The target is an ACT domain-containing protein from Planctomycetota, possibly a single domain of a longer chain. The site spans several strands, part of a helix and neighbouring loops, including the chain's C-terminal tail. The binder is an antibody Fv.

Target sequence: MDKVGVSFRSTLSAEEVRTQFINPLRAILRTTKAGIYSNHLRQVDPHAEATEHLLVFEVRDFKEGLRLLRTELEKVGLPEGLALHNLNPSQPGY

Starting design: VH: EVKLVESGGGLVKPGGSLKLSCAASGFTLSKFQMSWVRQTADKRLEWVASINYEGSIHYSGSVKGRFTISRDIARNILYLQMSSLRSEDTAMYYCARNRFPRPAFAYWGQGTLVTVSA VL: DVVVTQTPLSLPVSLGDQASISCRSSQSLLSNDGNTYLEWYLQKPGQSPKLLIYKVSNRASGVPDRFSGSGSGTDFTLKISRVEAEDLGVYYCFQPSQWPLTFGGGTKLEIK

Predicted starting complex, target first:
């Protein structure tokens, strides 16, 4: 399986991040049998009011996994600073 | 406050060994990619080694087989074990942490000097 | 290995001038996640390097907006719109797109 990251900044609580982003993204991957949700990492930026979030998914196919996650994020709303990442160990700097 | 403090540098003869430490505070070291970067007297920067949050390790070709990156998660310390040292390994060694969640060396220590001389 | 080449090696300026530094990579820095990975660092005398720009054009936290990065593929530029004394030092470009990670040779920004 390939690892994909979804990163963004938010002032939402952990519960709100779970309900607004984690649950719908997890659901689309489960329903399509394309992958699983595996982790949530977060860090407070001392220069910003918002928390930086990284949601980690493991997907069967990298391109399809990215496509499904991006499409679902467009439906639920794009958070500030959204980026999608290749998190496979062959990629530098994750 | 994120801080990185390197130690363990010094003078060593060619063929010798030295172990560098990087004490991390203000964050959990195992949650980030950690790297060693060195700077020679001519001011060139060279990436040396990295370990990611899952423990995947990469080395530059110049040090592969001679250096070992490791970490003590309980003590929040990053290490660089250097062996078979050569004069070209003489440099200031920096510990760096990536920007969360992706690359970029957002935090650097002050460095520790390694001099390899006969 | 990906080679990144900086020009010029030395850039003398007067305070208040615009400065422009070029970085060229031997291969595209575009990743299959759609991101392009090229970074800029400044090292002032006696200090550790400091991150200025990541992913071509994103300023790191606390970096003034007079610093801007641009480029794509293999050609990249750092611009400083009005050089201040605190901007003097050595600038490095860096590619974290592929292993091994590689720095440019540096560009010294100095007063005429």
């Amino acid at each position: 399986m390939d690892k994909v990251g979804v990163s963004f900044r938010s002032t939402l609580s952990a519960e709100e991040v779970r309900t607004q982003f984690i649950n719908p993204l997890r659901a689309i991957l489960r329903t399509t049998k394309a992958g699983i949700y595996s982790n949530h990492l977060r860090q407070v930026d001392p220069h910003a009011e918002a928390t930086e979030h990284l949601l980690v998914f493991e997907v069967r196919d990298f391109k399809e996994g990215l496509r499904l996650l991006r499409t679902e994020l467009e439906k639920v709303g794009l958070p500030e600073g959204l980026a999608l990442h290749n998190l496979n160990p062959s990629q530098p700097g994750y | 406050e994120v801080k990185l403090v390197e130690s363990g540098g010094g003078l060593v003869k060619p063929g010798g060994s030295l172990k560098l430490s990087c004490a991390a505070s203000g964050f959990t070291l195992s949650k980030f990619q950690m790297s060693w970067v060195r700077q020679t007297a001519d001011k060139r920067l060279e990436w040396v080694a990295s370990i990611n949050y899952e423990g995947s390790i990469h080395y530059s070709g110049s040090v592969k087989g001679r250096f070992t990156i490791s970490r003590d998660i309980a003590r929040n310390i990053l290490y660089l074990q250097m062996s078979s040292l050569r004069s070209e390994d003489t440099a200031m060694y920096y510990c760096a942490r990536n920007r969360f969640p992706r690359p970029a060396f957002a935090y650097w220590g002050q460095g520790t000097l390694v001099t390899v001389s006969a | 290995d990906v080679v990144v080449t900086q020009t010029p090696l030395s850039l003398p300026v007067s305070l208040g001038d615009q400065a422009s530094i070029s970085c060229r990579s031997s291969q595209s820095l575009l990743s299959n996640d759609g991101n392009t990975y090229l970074e800029w660092y400044l090292q002032k005398p006696g200090q550790s390097p400091k991150l200025l720009i990541y992913k071509v054009s994103n300023r790191a936290s606390g970096v003034p907006d007079r610093f801007s990065g641009s480029g794509s593929g293999t050609d990249f530029t750092l611009k400083i719109s009005r050089v201040e004394a605190e901007d003097l030092g050595v600038y490095y470009c860096f590619q974290p797109s592929q292993w091994p990670l590689t720095f440019g040779g540096g560009t010294k920004l100095e007063i005429k």

Every structure and binding outcome here is a computed prediction, and none has been measured. Numbering runs sequentially along each chain, with binder residues marked heavy or light. Each variant is compared with the reference, the best design so far, which is initially the starting design.

In what direction, if any, is heavy p.Pro103Ala/light p.Pro96Arg predicted to move binding? Upward. In CDR-H3, heavy Pro103 rests against target Gly93, a contact that alanine gives up. In CDR-L3, light Pro96 only grazes target Pro92, whereas arginine hydrogen bonds through its backbone to target Gln91. Proline lacks a backbone NH, so replacing it may help the loop pair with the target's tail, although neither substitution can be credited alone. Both are carried into the new reference.

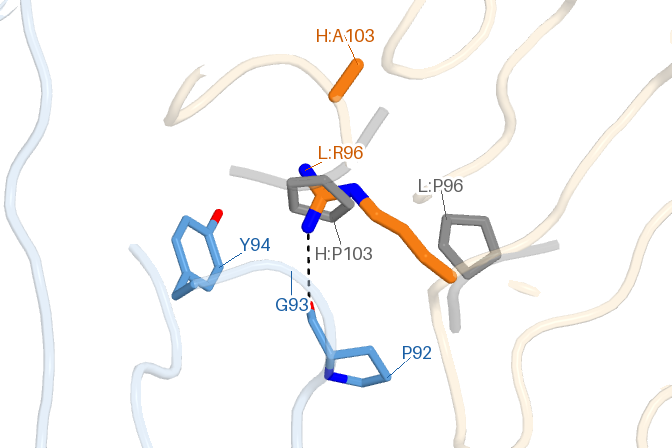
Light p.Pro96Arg/heavy p.Pro103Ala beside target Pro92, Gly93 and Tyr94, with old side chains gray, new ones orange and target residues blue. Only one of the repeated predictions is pictured each time, with dashes for its possible hydrogen bonds; the text counts only contacts that most of the models share.

Is the heavy p.Phe100Ile variant expected to bind less or more avidly than the reference? Less avidly. Heavy Phe100, in CDR-H3, lies against target Leu41, Arg42, Gln43, Leu54 and Tyr94. Isoleucine keeps the backbone hydrogen bond to target Gln43 and still reaches Leu54 and Tyr94, but loses the rest of that packing. A smaller, branched side chain probably covers this surface less well than a flat ring. The reference stands.

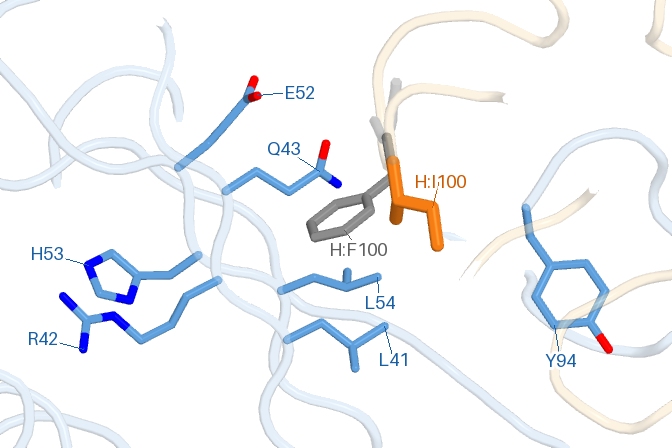
Heavy p.Phe100Ile among target residues including Leu41, Arg42, Gln43, Leu54 and Tyr94.

Does predicted binding rise after heavy p.Pro101Thr? No, it falls. Heavy Pro101 sits against target Ser7. Threonine keeps that contact and adds packing and a hydrogen bond with target Glu52. However, neighbouring heavy Phe100 loses its backbone bond to target Gln43 and its contact with target Tyr94. Proline's rigidity may hold the phenylalanine in place, which could be worth more than the added bond. Proline stays.

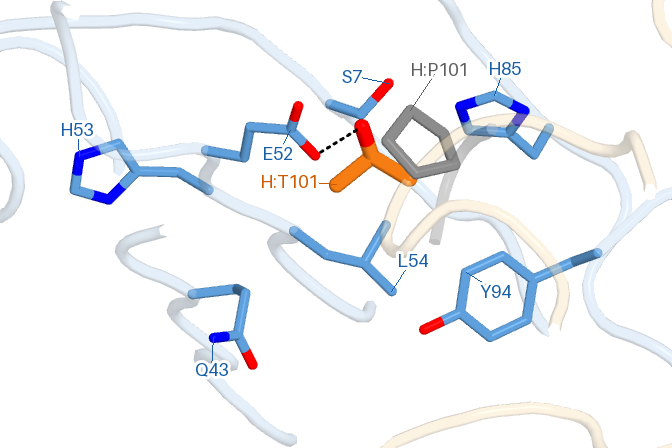
Heavy p.Pro101Thr with nearby target residues including Ser7, Gln43, Glu52 and Tyr94.

Is light p.Leu101Tyr favourable or unfavourable for modelled binding? Strongly unfavourable. Both side chains meet target Pro92 from CDR-L3, but with tyrosine the surrounding contacts loosen. Light Ser97 loses its backbone bond to target Gln91, light Trp99 leaves target Ser90, and heavy His58 leaves target Pro89. The larger ring may crowd the space that holds the target's tail, and leucine is retained.

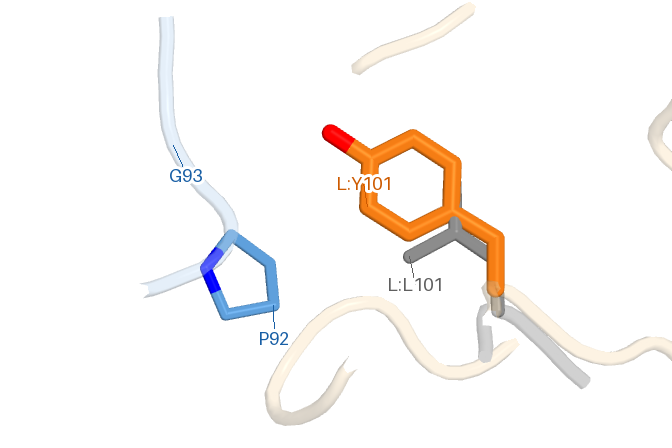
Light p.Leu101Tyr beside target Pro92 and Gly93.

How would predicted binding shift if the binder took on heavy p.Ser56Val? It would likely weaken. Heavy Ser56, in CDR-H2, just brushes target Pro89, while valine packs against it, and heavy Pro101 gains contact with target Glu52. These gains do not explain the decline, though a branched side chain might suit the loop's backbone poorly. The reference is unchanged.

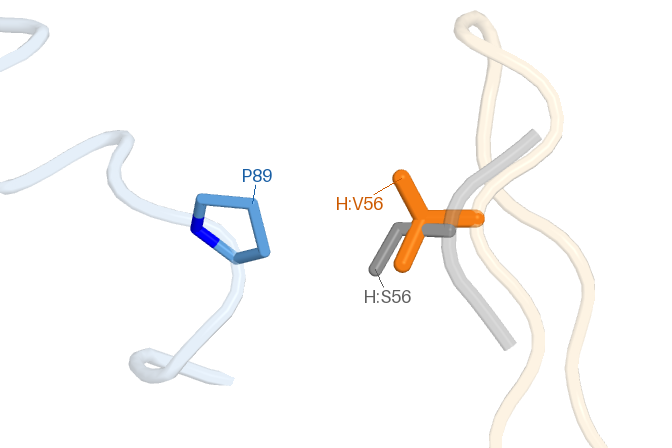
Heavy p.Ser56Val next to target Pro89.

Which way, if either, does heavy p.Lys31Tyr/p.Phe100Ile move computed binding? Sharply downward. Heavy position 31, in CDR-H1, has no lasting target contact as either lysine or tyrosine. Heavy Ile100 again gives up packing on target Leu41, Arg42 and Gln43. The drop exceeds that for isoleucine alone, suggesting an added cost from tyrosine that its contacts do not explain. Neither substitution is kept.

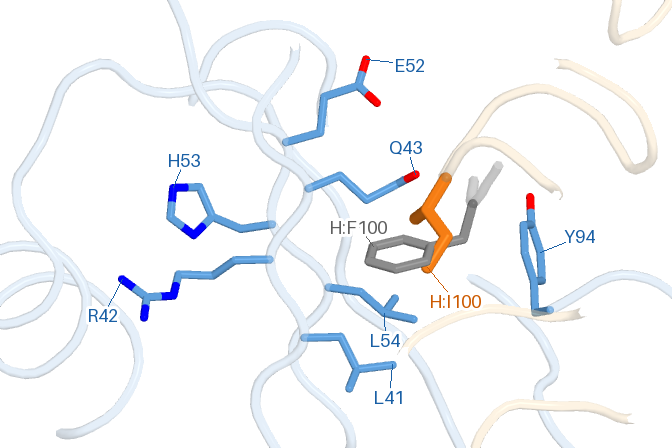
The heavy p.Phe100Ile substitution of this variant, with target residues including Leu41, Arg42, Gln43, Leu54 and Tyr94.

Should we expect heavy p.Thr28Glu/p.Ser30Asn to bind less or more avidly than the reference? Less avidly. Neither CDR-H1 position holds a steady contact with the target before or after substitution, so the contacts offer no explanation. An indirect effect on loop shape or charge is possible. The pair is set aside.

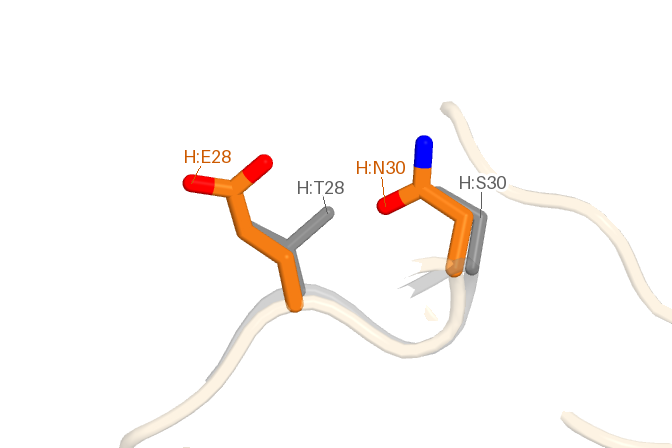
Heavy p.Thr28Glu/p.Ser30Asn, with no target residue near enough to be drawn.

Is binding predicted to rise after heavy p.Phe100Gln? No, it falls steeply. Like isoleucine, glutamine keeps the backbone bond to target Gln43 and contact with target Leu54 and Tyr94, but loses the ring's other packing. Heavy Phe32 also leaves target Gln43, and heavy Tyr53 leaves target Leu41. The loss is larger than with isoleucine alone, suggesting that this patch prefers nonpolar character as well as breadth. Phenylalanine remains.

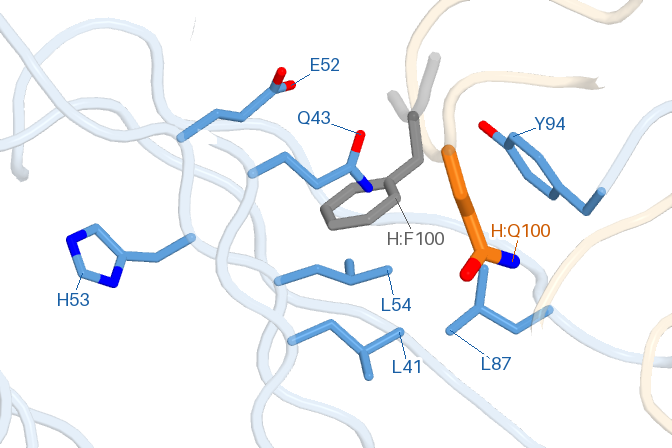
Heavy p.Phe100Gln among target residues including Leu41, Gln43, Leu54 and Tyr94.

Do the predictions make heavy p.Glu54Gln/p.His58Leu favourable or unfavourable for binding? Very unfavourable. In CDR-H2, heavy Glu54 forms a salt bridge with target Lys3, which neutral glutamine reduces to a hydrogen bond. Heavy His58 lies against target Pro89, whereas leucine finds no steady partner. Losing the charge pair is a plausible cost, but the two effects cannot be separated. Neither is adopted.

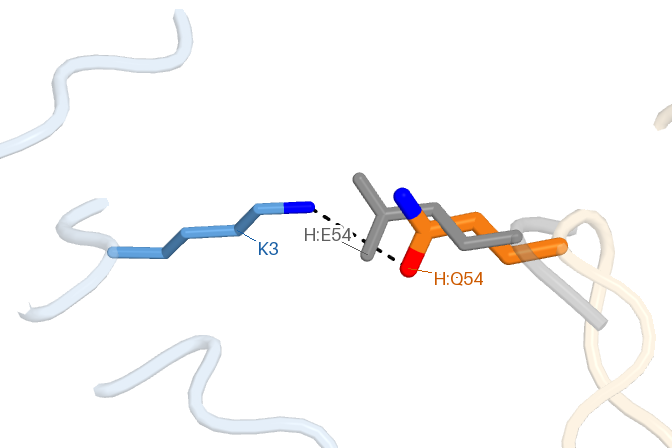
The heavy p.Glu54Gln substitution beside target Lys3.

How would modelled binding shift with heavy p.Asn52Trp/p.Ser56Tyr? It would probably weaken greatly. In the reference, heavy Asn52 rests on target Tyr94 and heavy Ser56 lightly touches target Pro89. The variant cannot be placed reliably on the target, so its contacts are unknown. Two large aromatics may be more than CDR-H2 can fit beside the tail. The reference holds.

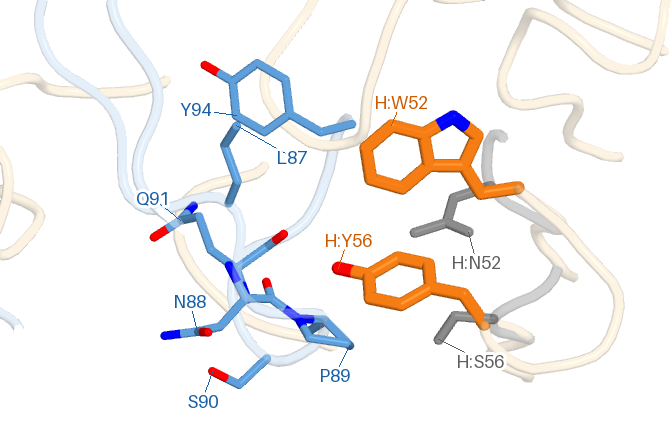
Heavy p.Asn52Trp/p.Ser56Tyr, with the variant laid onto the earlier design's pose near target Leu87 to Gln91 and Tyr94.

In what direction, if any, is light p.Tyr37Phe expected to move binding? Downward. Light Tyr37, in CDR-L1, packs against target Gln91, while phenylalanine keeps no steady contact. The two differ only by a hydroxyl, which probably helps the ring reach and suit this polar neighbour. Tyrosine is kept.

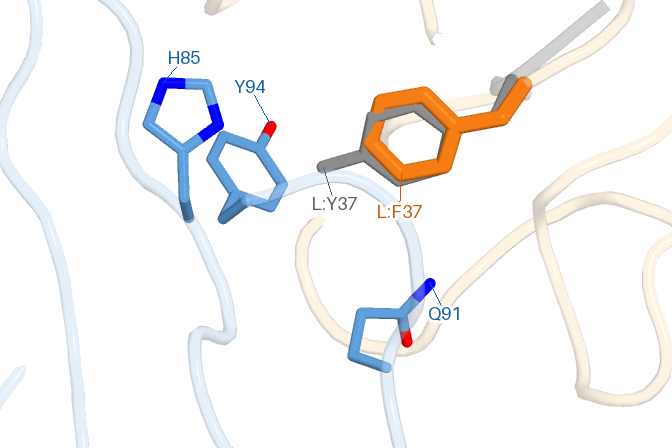
Light p.Tyr37Phe near target His85, Gln91 and Tyr94.

Is heavy p.Asn98Phe/light p.Asn32Trp predicted to bind less or more avidly than the reference? Far less avidly. Heavy Asn98, in CDR-H3, skims target Gln43, Gly93 and Tyr94. Light Asn32, in CDR-L1, sits against target Phe62 and hydrogen bonds to target Asn86. No dependable bound arrangement emerges for the variant. Either bulky ring could disturb the fit, and both asparagines stay.

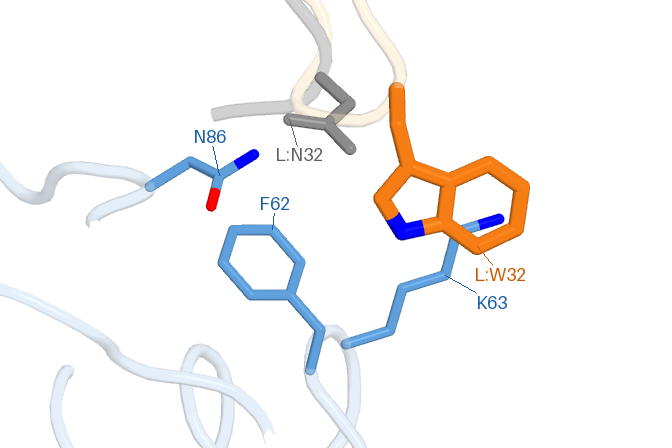
The light p.Asn32Trp substitution with target Phe62, Lys63 and Asn86.

Does computed binding rise after light p.Asp33Asn? No, it falls a long way. Light Asp33, in CDR-L1, packs against target His85 and Asn86 and hydrogen bonds to the latter's backbone. Asparagine only brushes this strand. Light Ser31, Asn32 and Asn35 also lose their hydrogen bonds to target Gln91, Asn86 and the Leu84 backbone, respectively. Since the side chains are similar in size, the charged carboxylate appears to organise this network. Aspartate is retained.

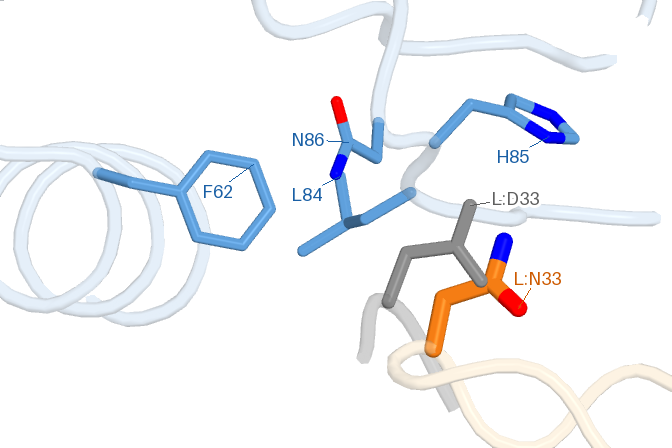
Light p.Asp33Asn beside target Phe62, Leu84, His85 and Asn86.

Is heavy p.Leu29Asp predicted to be favourable or unfavourable for binding? Favourable. Heavy Leu29, in CDR-H1, makes no steady target contact, and aspartate only grazes target Leu41. Nearby, however, heavy Phe32 gains packing on target Leu41, heavy Tyr53 forms a backbone-to-backbone hydrogen bond with target Tyr94, and heavy Phe100 reaches target His85, while heavy His58 leaves target Pro89. The benefit therefore looks indirect, perhaps because replacing a usually buried leucine lets the loops settle differently. This variant becomes the reference.

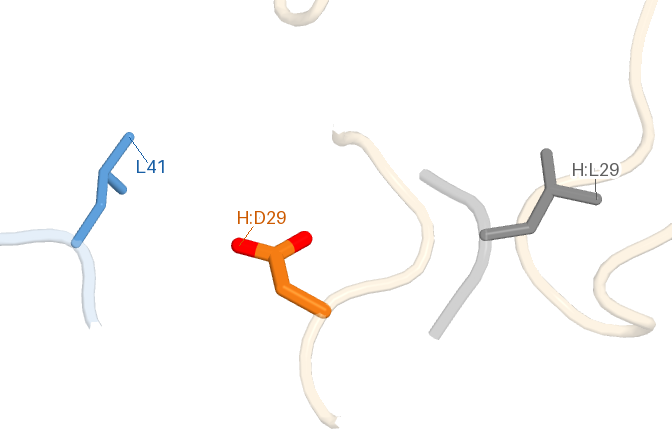
Heavy p.Leu29Asp near target Leu41, with the old binder laid onto the new pose.

How would binding be expected to shift with heavy p.Phe100Arg/p.Pro101Thr? It would likely weaken a great deal. Heavy Phe100 now lies against target Leu54, His85, Leu87, Gly93 and Tyr94. Arginine abandons these to pack on target Leu41 and Gln43 and hydrogen bond to the target Arg42 backbone. Heavy Thr101 keeps proline's contacts with target Ser7 and His85 but not Glu52. Losing the ring's packing is a plausible cause, though threonine alone also fared worse earlier and may share the cost. The reference stands.

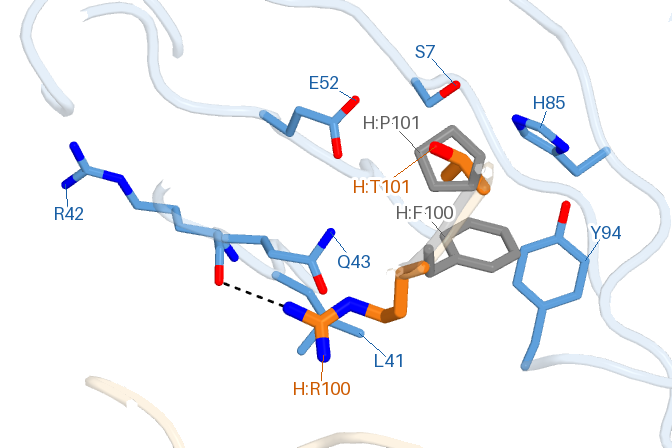
Heavy p.Phe100Arg/p.Pro101Thr among target Ser7, Leu41, Arg42, Gln43, Glu52, His85 and Tyr94.

Which way, if either, does heavy p.Arg99Trp/light p.Ser97Thr move predicted binding? Neither; it stays about level. Heavy Arg99, in CDR-H3, touches target Asp45 and forms a salt bridge with target Glu52. Tryptophan trades the bridge for broader packing across target Gln43, Val44, Asp45 and Glu52, which may roughly compensate. In CDR-L3, light Thr97 preserves serine's backbone bond to target Gln91. With no clear gain, the reference is kept.

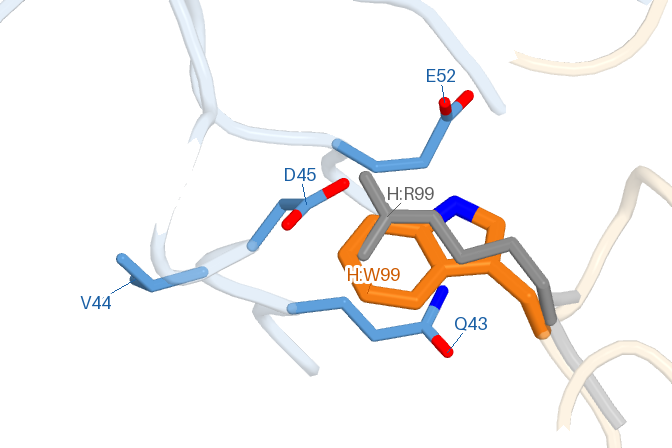
The heavy p.Arg99Trp substitution against target Gln43, Val44, Asp45 and Glu52.

The best design overall carries heavy p.Leu29Asp/p.Pro103Ala and light p.Pro96Arg. It is predicted to bind far better than the starting design, with a confidently modelled interface.

Final design: VH: EVKLVESGGGLVKPGGSLKLSCAASGFTDSKFQMSWVRQTADKRLEWVASINYEGSIHYSGSVKGRFTISRDIARNILYLQMSSLRSEDTAMYYCARNRFPRAAFAYWGQGTLVTVSA VL: DVVVTQTPLSLPVSLGDQASISCRSSQSLLSNDGNTYLEWYLQKPGQSPKLLIYKVSNRASGVPDRFSGSGSGTDFTLKISRVEAEDLGVYYCFQRSQWPLTFGGGTKLEIK

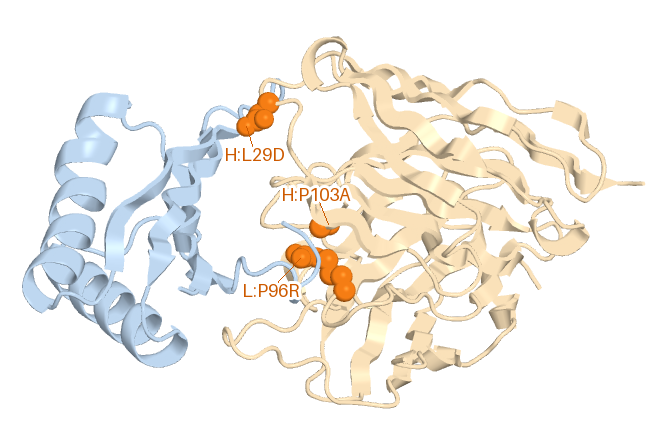
The whole final complex, with the target pale blue, the binder pale orange and side chains that differ from the start as orange spheres.

For this target, the predictions favour a broad nonpolar ring at heavy 100, against target Leu54, Leu87 and Tyr94, with a rigid proline at heavy 101. They favour a carboxylate at light 33 for the backbone of target Asn86, and probably another at heavy 54 for target Lys3. The target's tail, from Pro89 to Tyr94, appears best held by backbone hydrogen bonds involving heavy 53 and light 96 and 97, with leucine at light 101 and tyrosine at light 37. Aspartate at heavy 29 seems to help indirectly, while heavy 99 appears to accept either arginine or tryptophan.

The predictions argue against replacing the heavy 100 ring with an aliphatic or polar side chain, neutralising light Asp33, or placing tyrosine at light 101 or valine at heavy 56. They also disfavour paired bulky aromatics at heavy 52 and 56, or at heavy 98 and light 32. Above all, they favour substitutions that preserve the neighbouring contacts, since an added contact does not by itself improve predicted binding.